Side-chain preferences of an antibody Fv modelled against a prophage protein

A lysine projecting from a helix marks this site on the target, a prophage protein, with a hydrophobic patch to one side and a run of threonine and serine hydroxyls to the other. All structures and binding effects described here are computed, and none has been measured.

Target sequence: MEIINMKTIAYQTIKSIADIKLVTTSYPDTFTVYPVAIYSTQHKSHFRDSDMNELLTKWTITIDLFLDQGSLTGITNQLIAKFSAMGFSNDVGDENLSGISRVFIKFTGIVDNAMNRVYEK

Starting Fv: VH: QVQLVQSGAEVKKPGSSVKVSCKASGGNFLQSLNHWVRQAPGQGLEYLGYILPIFGIKNYNEKFKGRVTITADKSTSTAYMELSSLRSEDTAVYYCARDDGGDEDSPLEYWGQGTMVTVSS VL: DVVMTQSPLSLPVTLGQPASISCRSSQSLLDGDGNNYLYWFQQRPGQSPRRLIYKGSNRQSGVPDRFSGSGSGTDFTLKISRVEAEDVGVYYCMQDFQGPQTFGQGTKLEIK

Binder residues carry H: for the heavy chain or L: for the light, and unprefixed residues are the target's. Numbering is sequential along each chain and follows no antibody scheme. Each mutant is built on and compared with the incumbent, the best design so far.

1. L:p.Asp96Glu lengthens a CDR-L3 residue that holds Lys15 through a salt bridge and a backbone hydrogen bond. The mutation is predicted to be harmful. The backbone bond survives, but the salt bridge goes, as do the contacts of L:Gly32 with Thr24 and L:Gln98 with Lys21. Since the charge is unchanged, the extra length probably disturbs the seating of the light chain.

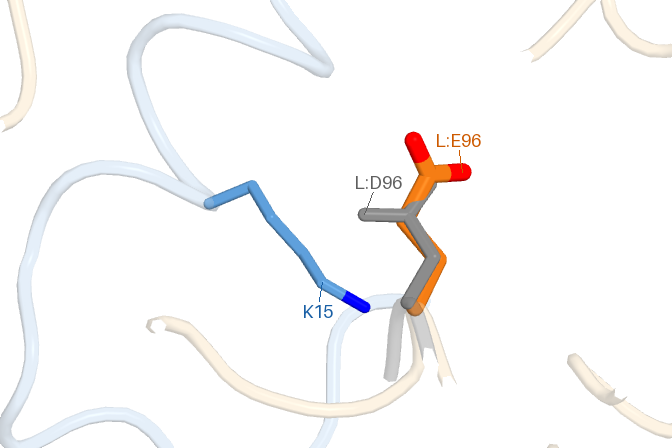
L:p.Asp96Glu beside Lys15, with the old side chain gray, the new one orange and the target blue. Dashes in these pictures mark polar contacts in a single prediction; the text goes by what most predictions agree on, which may be fewer bonds.

2. H:p.Phe55Thr + L:p.Phe97Met replaces the CDR-H2 ring lying on Met6, Ile9, Met86 and Val118 and the CDR-L3 ring lying on Leu22. The result is a large predicted loss, and the Fv can no longer be placed reliably. Threonine is plausibly too small and polar for the hydrophobic patch, although the two effects cannot be separated.

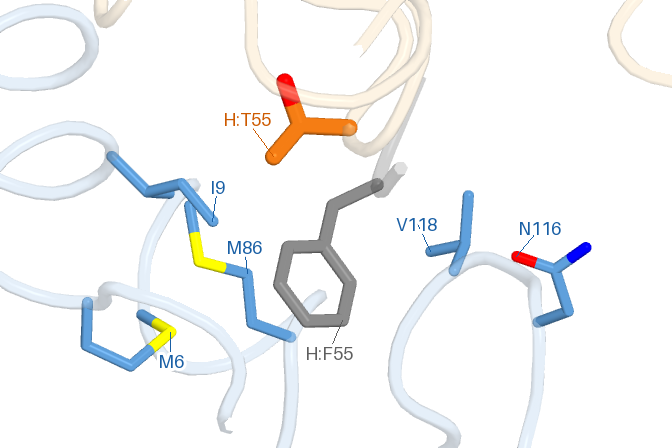
H:p.Phe55Thr with Met6, Ile9, Met86, Asn116 and Val118.

3. H:p.Leu30Tyr enlarges a CDR-H1 residue that only grazes Asn116. The calculation strongly disfavors it. The tyrosine does pack against Asn116, so the contacts leave the loss unexplained, and closer contact alone is no sign of a better design.

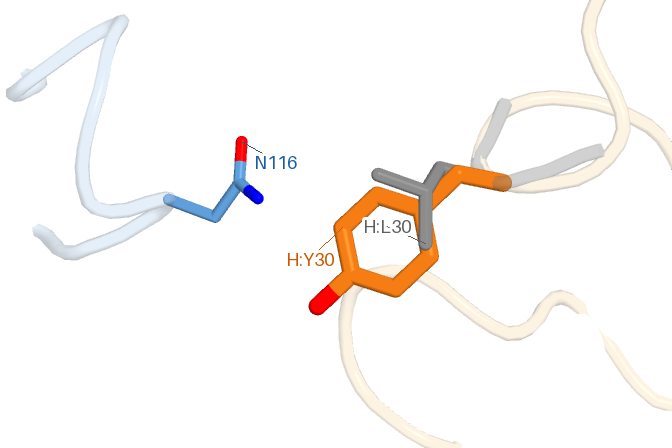
H:p.Leu30Tyr beside Asn116.

4. H:p.Asp100Lys reverses a charge in CDR-H3 at a position with no persistent target contact. This mutant outperforms the starting design in silico and becomes the incumbent. The lysine makes no lasting contact either, which suggests an indirect effect on loop shape or overall charge.

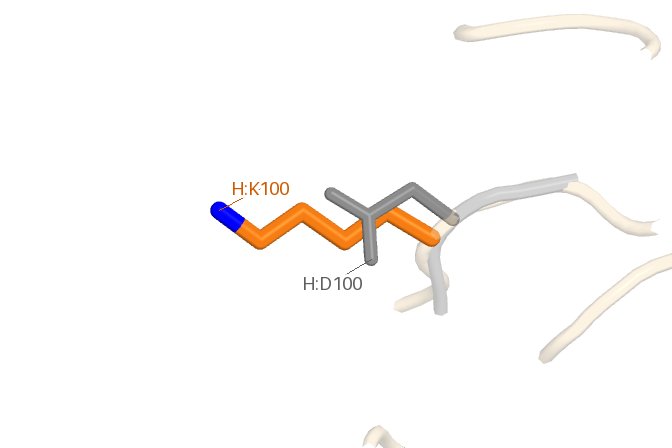
H:p.Asp100Lys, with no target residue near enough to draw.

5. H:p.Leu33Asp + H:p.Phe55Leu puts an acid where leucine rests on Gln12 and removes the ring from the Met6, Ile9, Met86 and Val118 patch. The pair is predicted to be very harmful. No dependable binding geometry emerges. Leucine may cover the patch less well than phenylalanine, burying a carboxylate may be costly, or both.

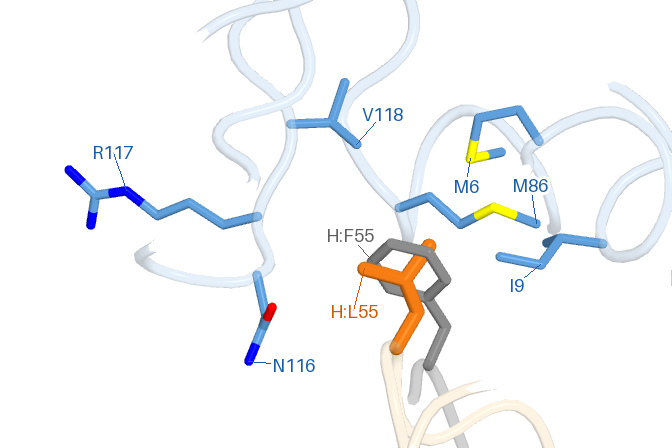
H:p.Phe55Leu with Met6, Ile9, Met86 and Asn116 to Val118.

6. H:p.Asn28Lys + H:p.Leu52Ser alters a residue that brushes Glu2 and another that packs against Ile9. The mutant underperforms in silico. H:Lys28 forms a salt bridge with Glu2, and hydrogen bonds appear elsewhere, but H:Ser52 leaves Ile9 and H:Gln31 loses Ile4 and Asn5. The new polar contacts apparently fail to repay the lost packing.

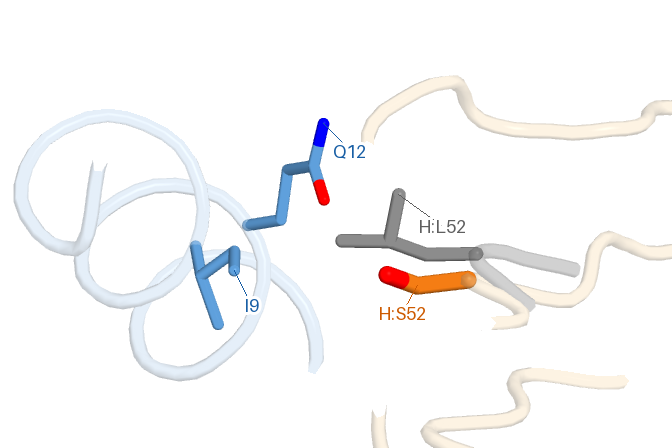
H:p.Leu52Ser with Ile9 and Gln12.

7. H:p.Glu104Pro places proline at a CDR-H3 position that has no steady partner on the target. It is predicted to be harmless but offers no advantage, so the incumbent stays. Proline likewise stays clear of the target, and the loop seems to tolerate both the lost charge and the stiffer backbone.

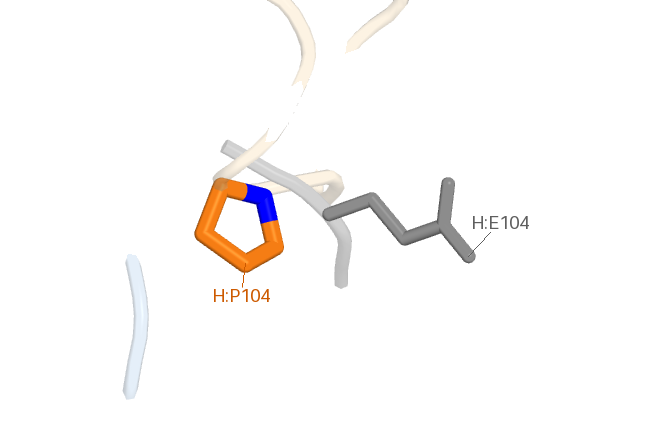
H:p.Glu104Pro, with no target residue within drawing range.

8. H:p.Phe55Tyr + H:p.Asp103Tyr + L:p.Gln27Ser + L:p.Asp33Tyr spans the site. H:Phe55 covers the hydrophobic patch, H:Asp103 skims Asn5 and Thr8, L:Gln27 has no stable contact, and L:Asp33 in CDR-L1 hydrogen-bonds to Thr24, Thr25 and Ser26. A large predicted loss follows. H:Tyr55 keeps the patch and bonds to the Asn116 backbone, while H:Tyr103 engages Glu2, Ile3 and Asn5. L:Tyr33, however, merely leans on Ser26, and L:Gly32 releases Thr24. The loss of this network, well suited to a compact carboxylate, is the likeliest cause, though it is not isolated.

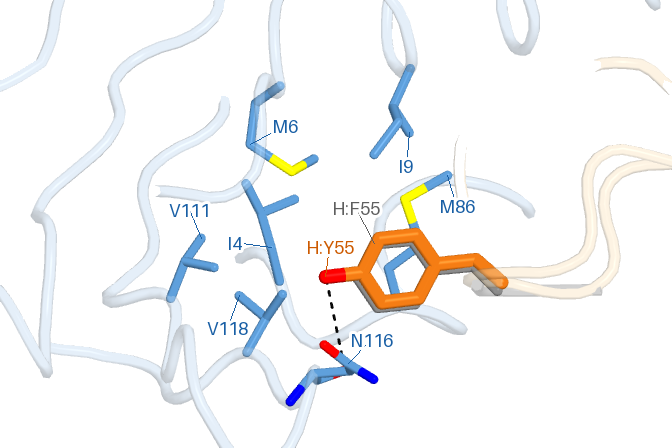
H:p.Phe55Tyr among target residues including Met6, Ile9, Met86, Asn116 and Val118.

9. H:p.Leu30Asn + H:p.Ile54Thr + H:p.Ile57Lys + L:p.Gln98Glu makes the binding surface more polar. H:Ile54 packs against Ile4, Ile9 and Asn116, and H:Ile57 against Thr13 and Met86, whereas H:Leu30 just reaches Asn116 and L:Gln98 skims Ala18, Ile20 and Lys21. The mutant is heavily disfavored by the calculation and yields no trustworthy complex. Stripping nonpolar surface from CDR-H2 is a reasonable explanation, but no single mutation can be blamed.

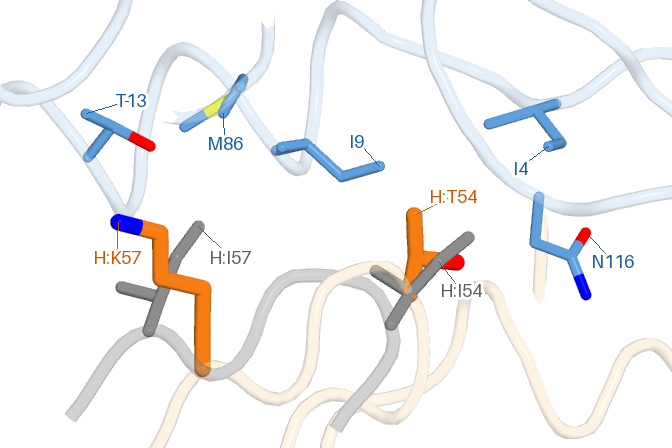
H:p.Ile57Lys and H:p.Ile54Thr with Ile4, Ile9, Thr13, Met86 and Asn116.

10. L:p.Asp96Gly + L:p.Gln98Arg removes the acid paired with Lys15 and adds a base where glutamine lightly meets Ala18, Ile20 and Lys21. It underperforms by a wide margin in silico. L:Gly96 has no steady contact, although the L:Phe97 backbone picks up Lys15, and L:Arg98 packs against the similarly charged Lys21. In this loop context, the new contacts may be too poor to offset the less favorable charges.

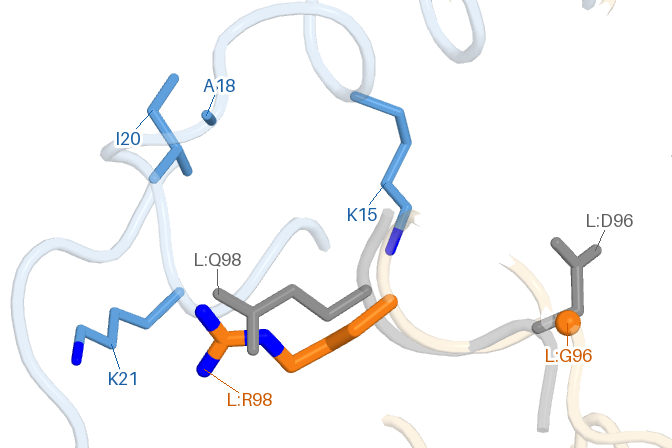
L:p.Gln98Arg and L:p.Asp96Gly with Lys15, Ala18, Ile20 and Lys21.

11. L:p.Phe97Leu + L:p.Gly99Ala trims the side chain on Leu22 and adds a methyl group at a position without a regular contact. The pair is predicted to be helpful and is carried forward. L:Leu97 still meets Leu22, L:Ala99 grazes Lys15 and Ala18, and L:Gln98 bonds to the Lys21 backbone, while L:Asp33 gives up part of its network. CDR-L3 may adopt a better-fitting shape through either mutation.

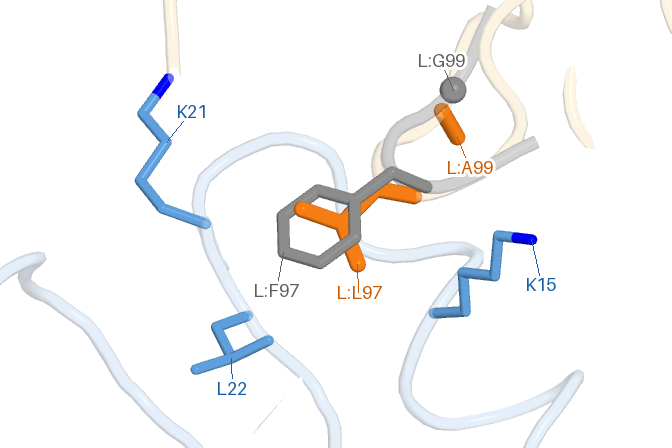
L:p.Phe97Leu and L:p.Gly99Ala with Lys15, Lys21 and Leu22.

12. H:p.Leu30His + H:p.Leu33Asn + L:p.Gln98Tyr + L:p.Ala99Leu changes, respectively, a faint contact with Asn116, packing against Gln12, a hold on Lys21, and faint contacts with Lys15 and Ala18. The predicted loss is large. H:His30 and H:Asn33 keep their partners, L:Tyr98 shifts to Leu22 and Val33, and L:Leu99 presses on Lys15, while CDR-L1 loses hydrogen bonds to Thr24, Thr25 and Ser26. The new CDR-L3 bulk may displace that neighboring loop, though the heavy-chain mutations could also contribute.

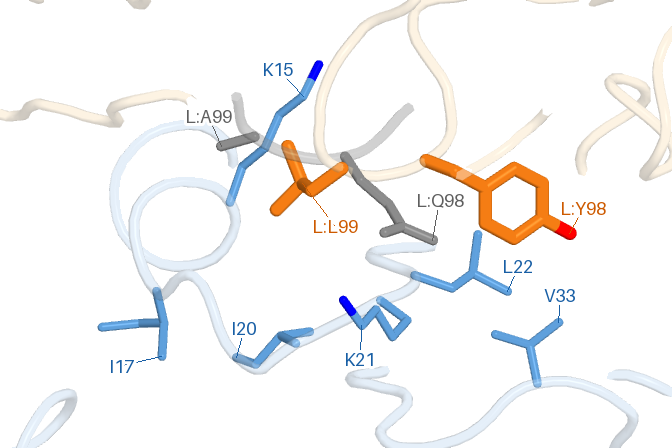
L:p.Gln98Tyr and L:p.Ala99Leu with Lys15, Ile17, Ile20, Lys21, Leu22 and Val33.

13. H:p.Ile57Leu + L:p.Tyr37His + L:p.Asp96Gly + L:p.Gln98Arg combines the pair from mutant 10 with changes to an isoleucine on Thr13 and Met86 and a tyrosine that brushes Tyr11. Here L:Asp96 holds Lys15 and L:Gln98 holds Lys21. The calculation favors the mutant, which becomes the incumbent. H:Leu57 lies along Gln12, Thr13 and Ser16, and L:His37 stays near Tyr11. This time L:Gly96 retains the backbone bond to Lys15, L:Arg98 bonds to the Ala18 backbone despite the nearby charge of Lys21, and L:Gln27 reaches the Lys21 backbone. The pair's effect thus appears to depend on its surroundings, whether the revised CDR-L3 or the accompanying mutations.

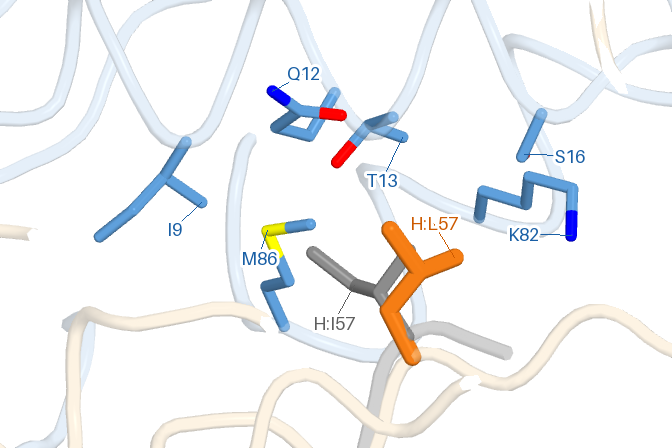
H:p.Ile57Leu with Ile9, Gln12, Thr13, Ser16, Lys82 and Met86.

14. H:p.Asn34Ser + H:p.Asp103Glu + L:p.Leu97Phe + L:p.Gln101Lys restores the ring against Leu22 and alters peripheral residues: H:Asn34 lacks a stable contact, H:Asp103 skims Asn5 and Thr8, and L:Gln101 grazes Lys15. The set is predicted to be harmful. L:Phe97 and H:Glu103 keep the same partners, but L:Lys101 leaves Lys15. L:Asp33 gains hydrogen bonds as L:Gln27 and L:Gly32 lose theirs. Repulsion between the lysines or the bulk of the ring could be responsible.

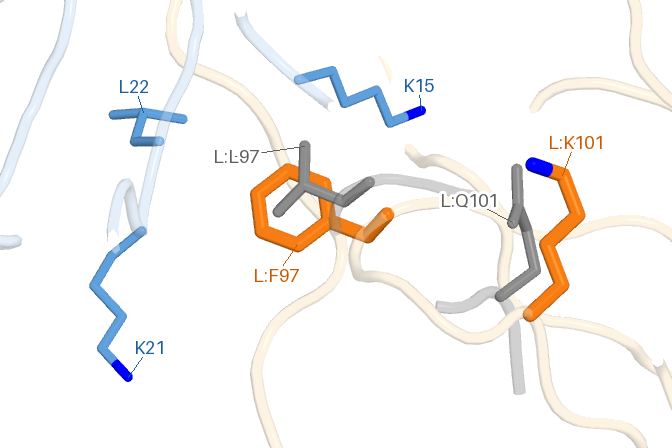
L:p.Leu97Phe and L:p.Gln101Lys with Lys15, Lys21 and Leu22.

15. L:p.Gln101Asp puts an acid at the same position on the edge of Lys15. The change is neutral in silico and is not retained. A salt bridge to Lys15 does form, but its benefit may be cancelled by the cost of drawing both charges away from water.

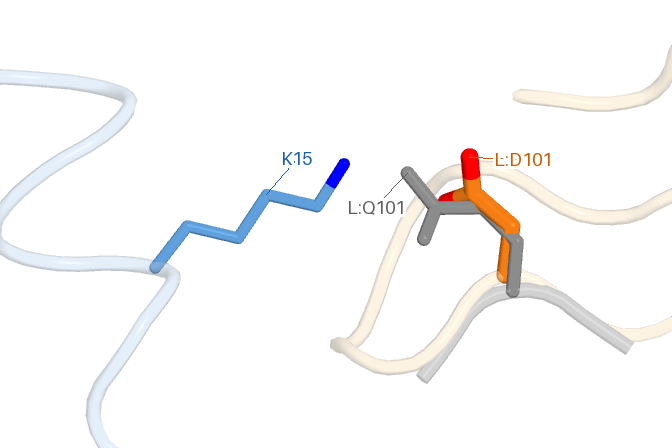
L:p.Gln101Asp beside Lys15.

16. H:p.Asn34Thr + H:p.Glu104Pro + L:p.Pro100Ile + L:p.Gln101Asp involves little direct contact, as H:Glu104 only brushes Thr8, L:Gln101 only brushes Lys15, and the others have no steady partner. The outcome is a predicted gain, and the mutations are kept. L:Asp101 merely grazes Lys15, and the other new residues stay off the target. L:Asp33 recovers its fuller network with Thr24 and Thr25, while contacts with Thr8, Tyr11 and Leu22 lapse. Because H:Pro104 and L:Asp101 are each neutral alone in earlier backgrounds, H:Thr34, L:Ile100 or the combination may act by adjusting the loops.

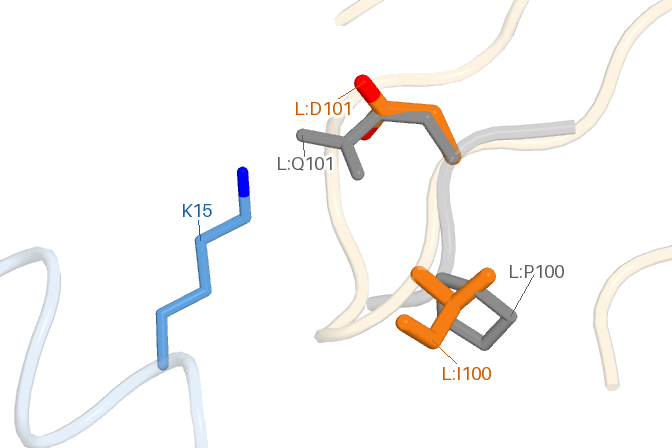
L:p.Gln101Asp and L:p.Pro100Ile with Lys15.

Mutant 16, which also carries the mutations of mutants 4, 11 and 13, is the best design overall. It far outperforms the starting Fv in silico, and its interface is predicted with confidence.

Final Fv: VH: QVQLVQSGAEVKKPGSSVKVSCKASGGNFLQSLTHWVRQAPGQGLEYLGYILPIFGLKNYNEKFKGRVTITADKSTSTAYMELSSLRSEDTAVYYCARDKGGDPDSPLEYWGQGTMVTVSS VL: DVVMTQSPLSLPVTLGQPASISCRSSQSLLDGDGNNHLYWFQQRPGQSPRRLIYKGSNRQSGVPDRFSGSGSGTDFTLKISRVEAEDVGVYYCMQGLRAIDTFGQGTKLEIK

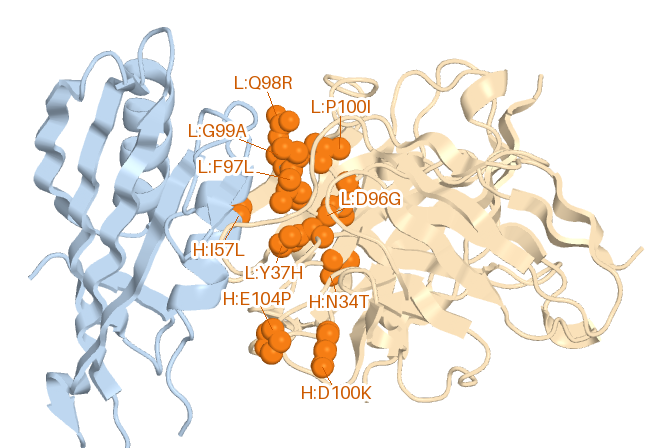
The whole final complex, with the target pale blue, the binder pale orange and side chains that differ from the start as orange spheres.

On the heavy chain, the predictions favor a nonpolar CDR-H2 surface. The ring of H:Phe55 covers Met6, Ile9, Met86, Asn116 and Val118, while aliphatic H:Leu52 and H:Ile54 close around Ile9. H:Leu33 and H:Leu57 rest on the helix at Gln12, and the amides H:Gln31 and H:Asn59 bond to the backbones of Asn5 and Ser16. On the light chain, they favor a short acid, L:Asp33, beside L:Gly32 to engage Thr24 to Ser26. Lys15 is met by the backbone of L:Gly96 and needs no salt bridge. In a loop containing L:Leu97 and the small L:Ala99, L:Arg98 can donate hydrogen bonds to the Ala18 and Ile20 backbones.

The predictions disfavor tyrosine in place of H:Leu30 and glutamate in place of L:Asp96. On the weaker evidence of combined mutations, they also argue against small or polar replacements in the heavy chain's hydrophobic surface, a ring in place of L:Asp33, bulky hydrophobic residues at L:98 and L:99, and lysine at L:101 near Lys15.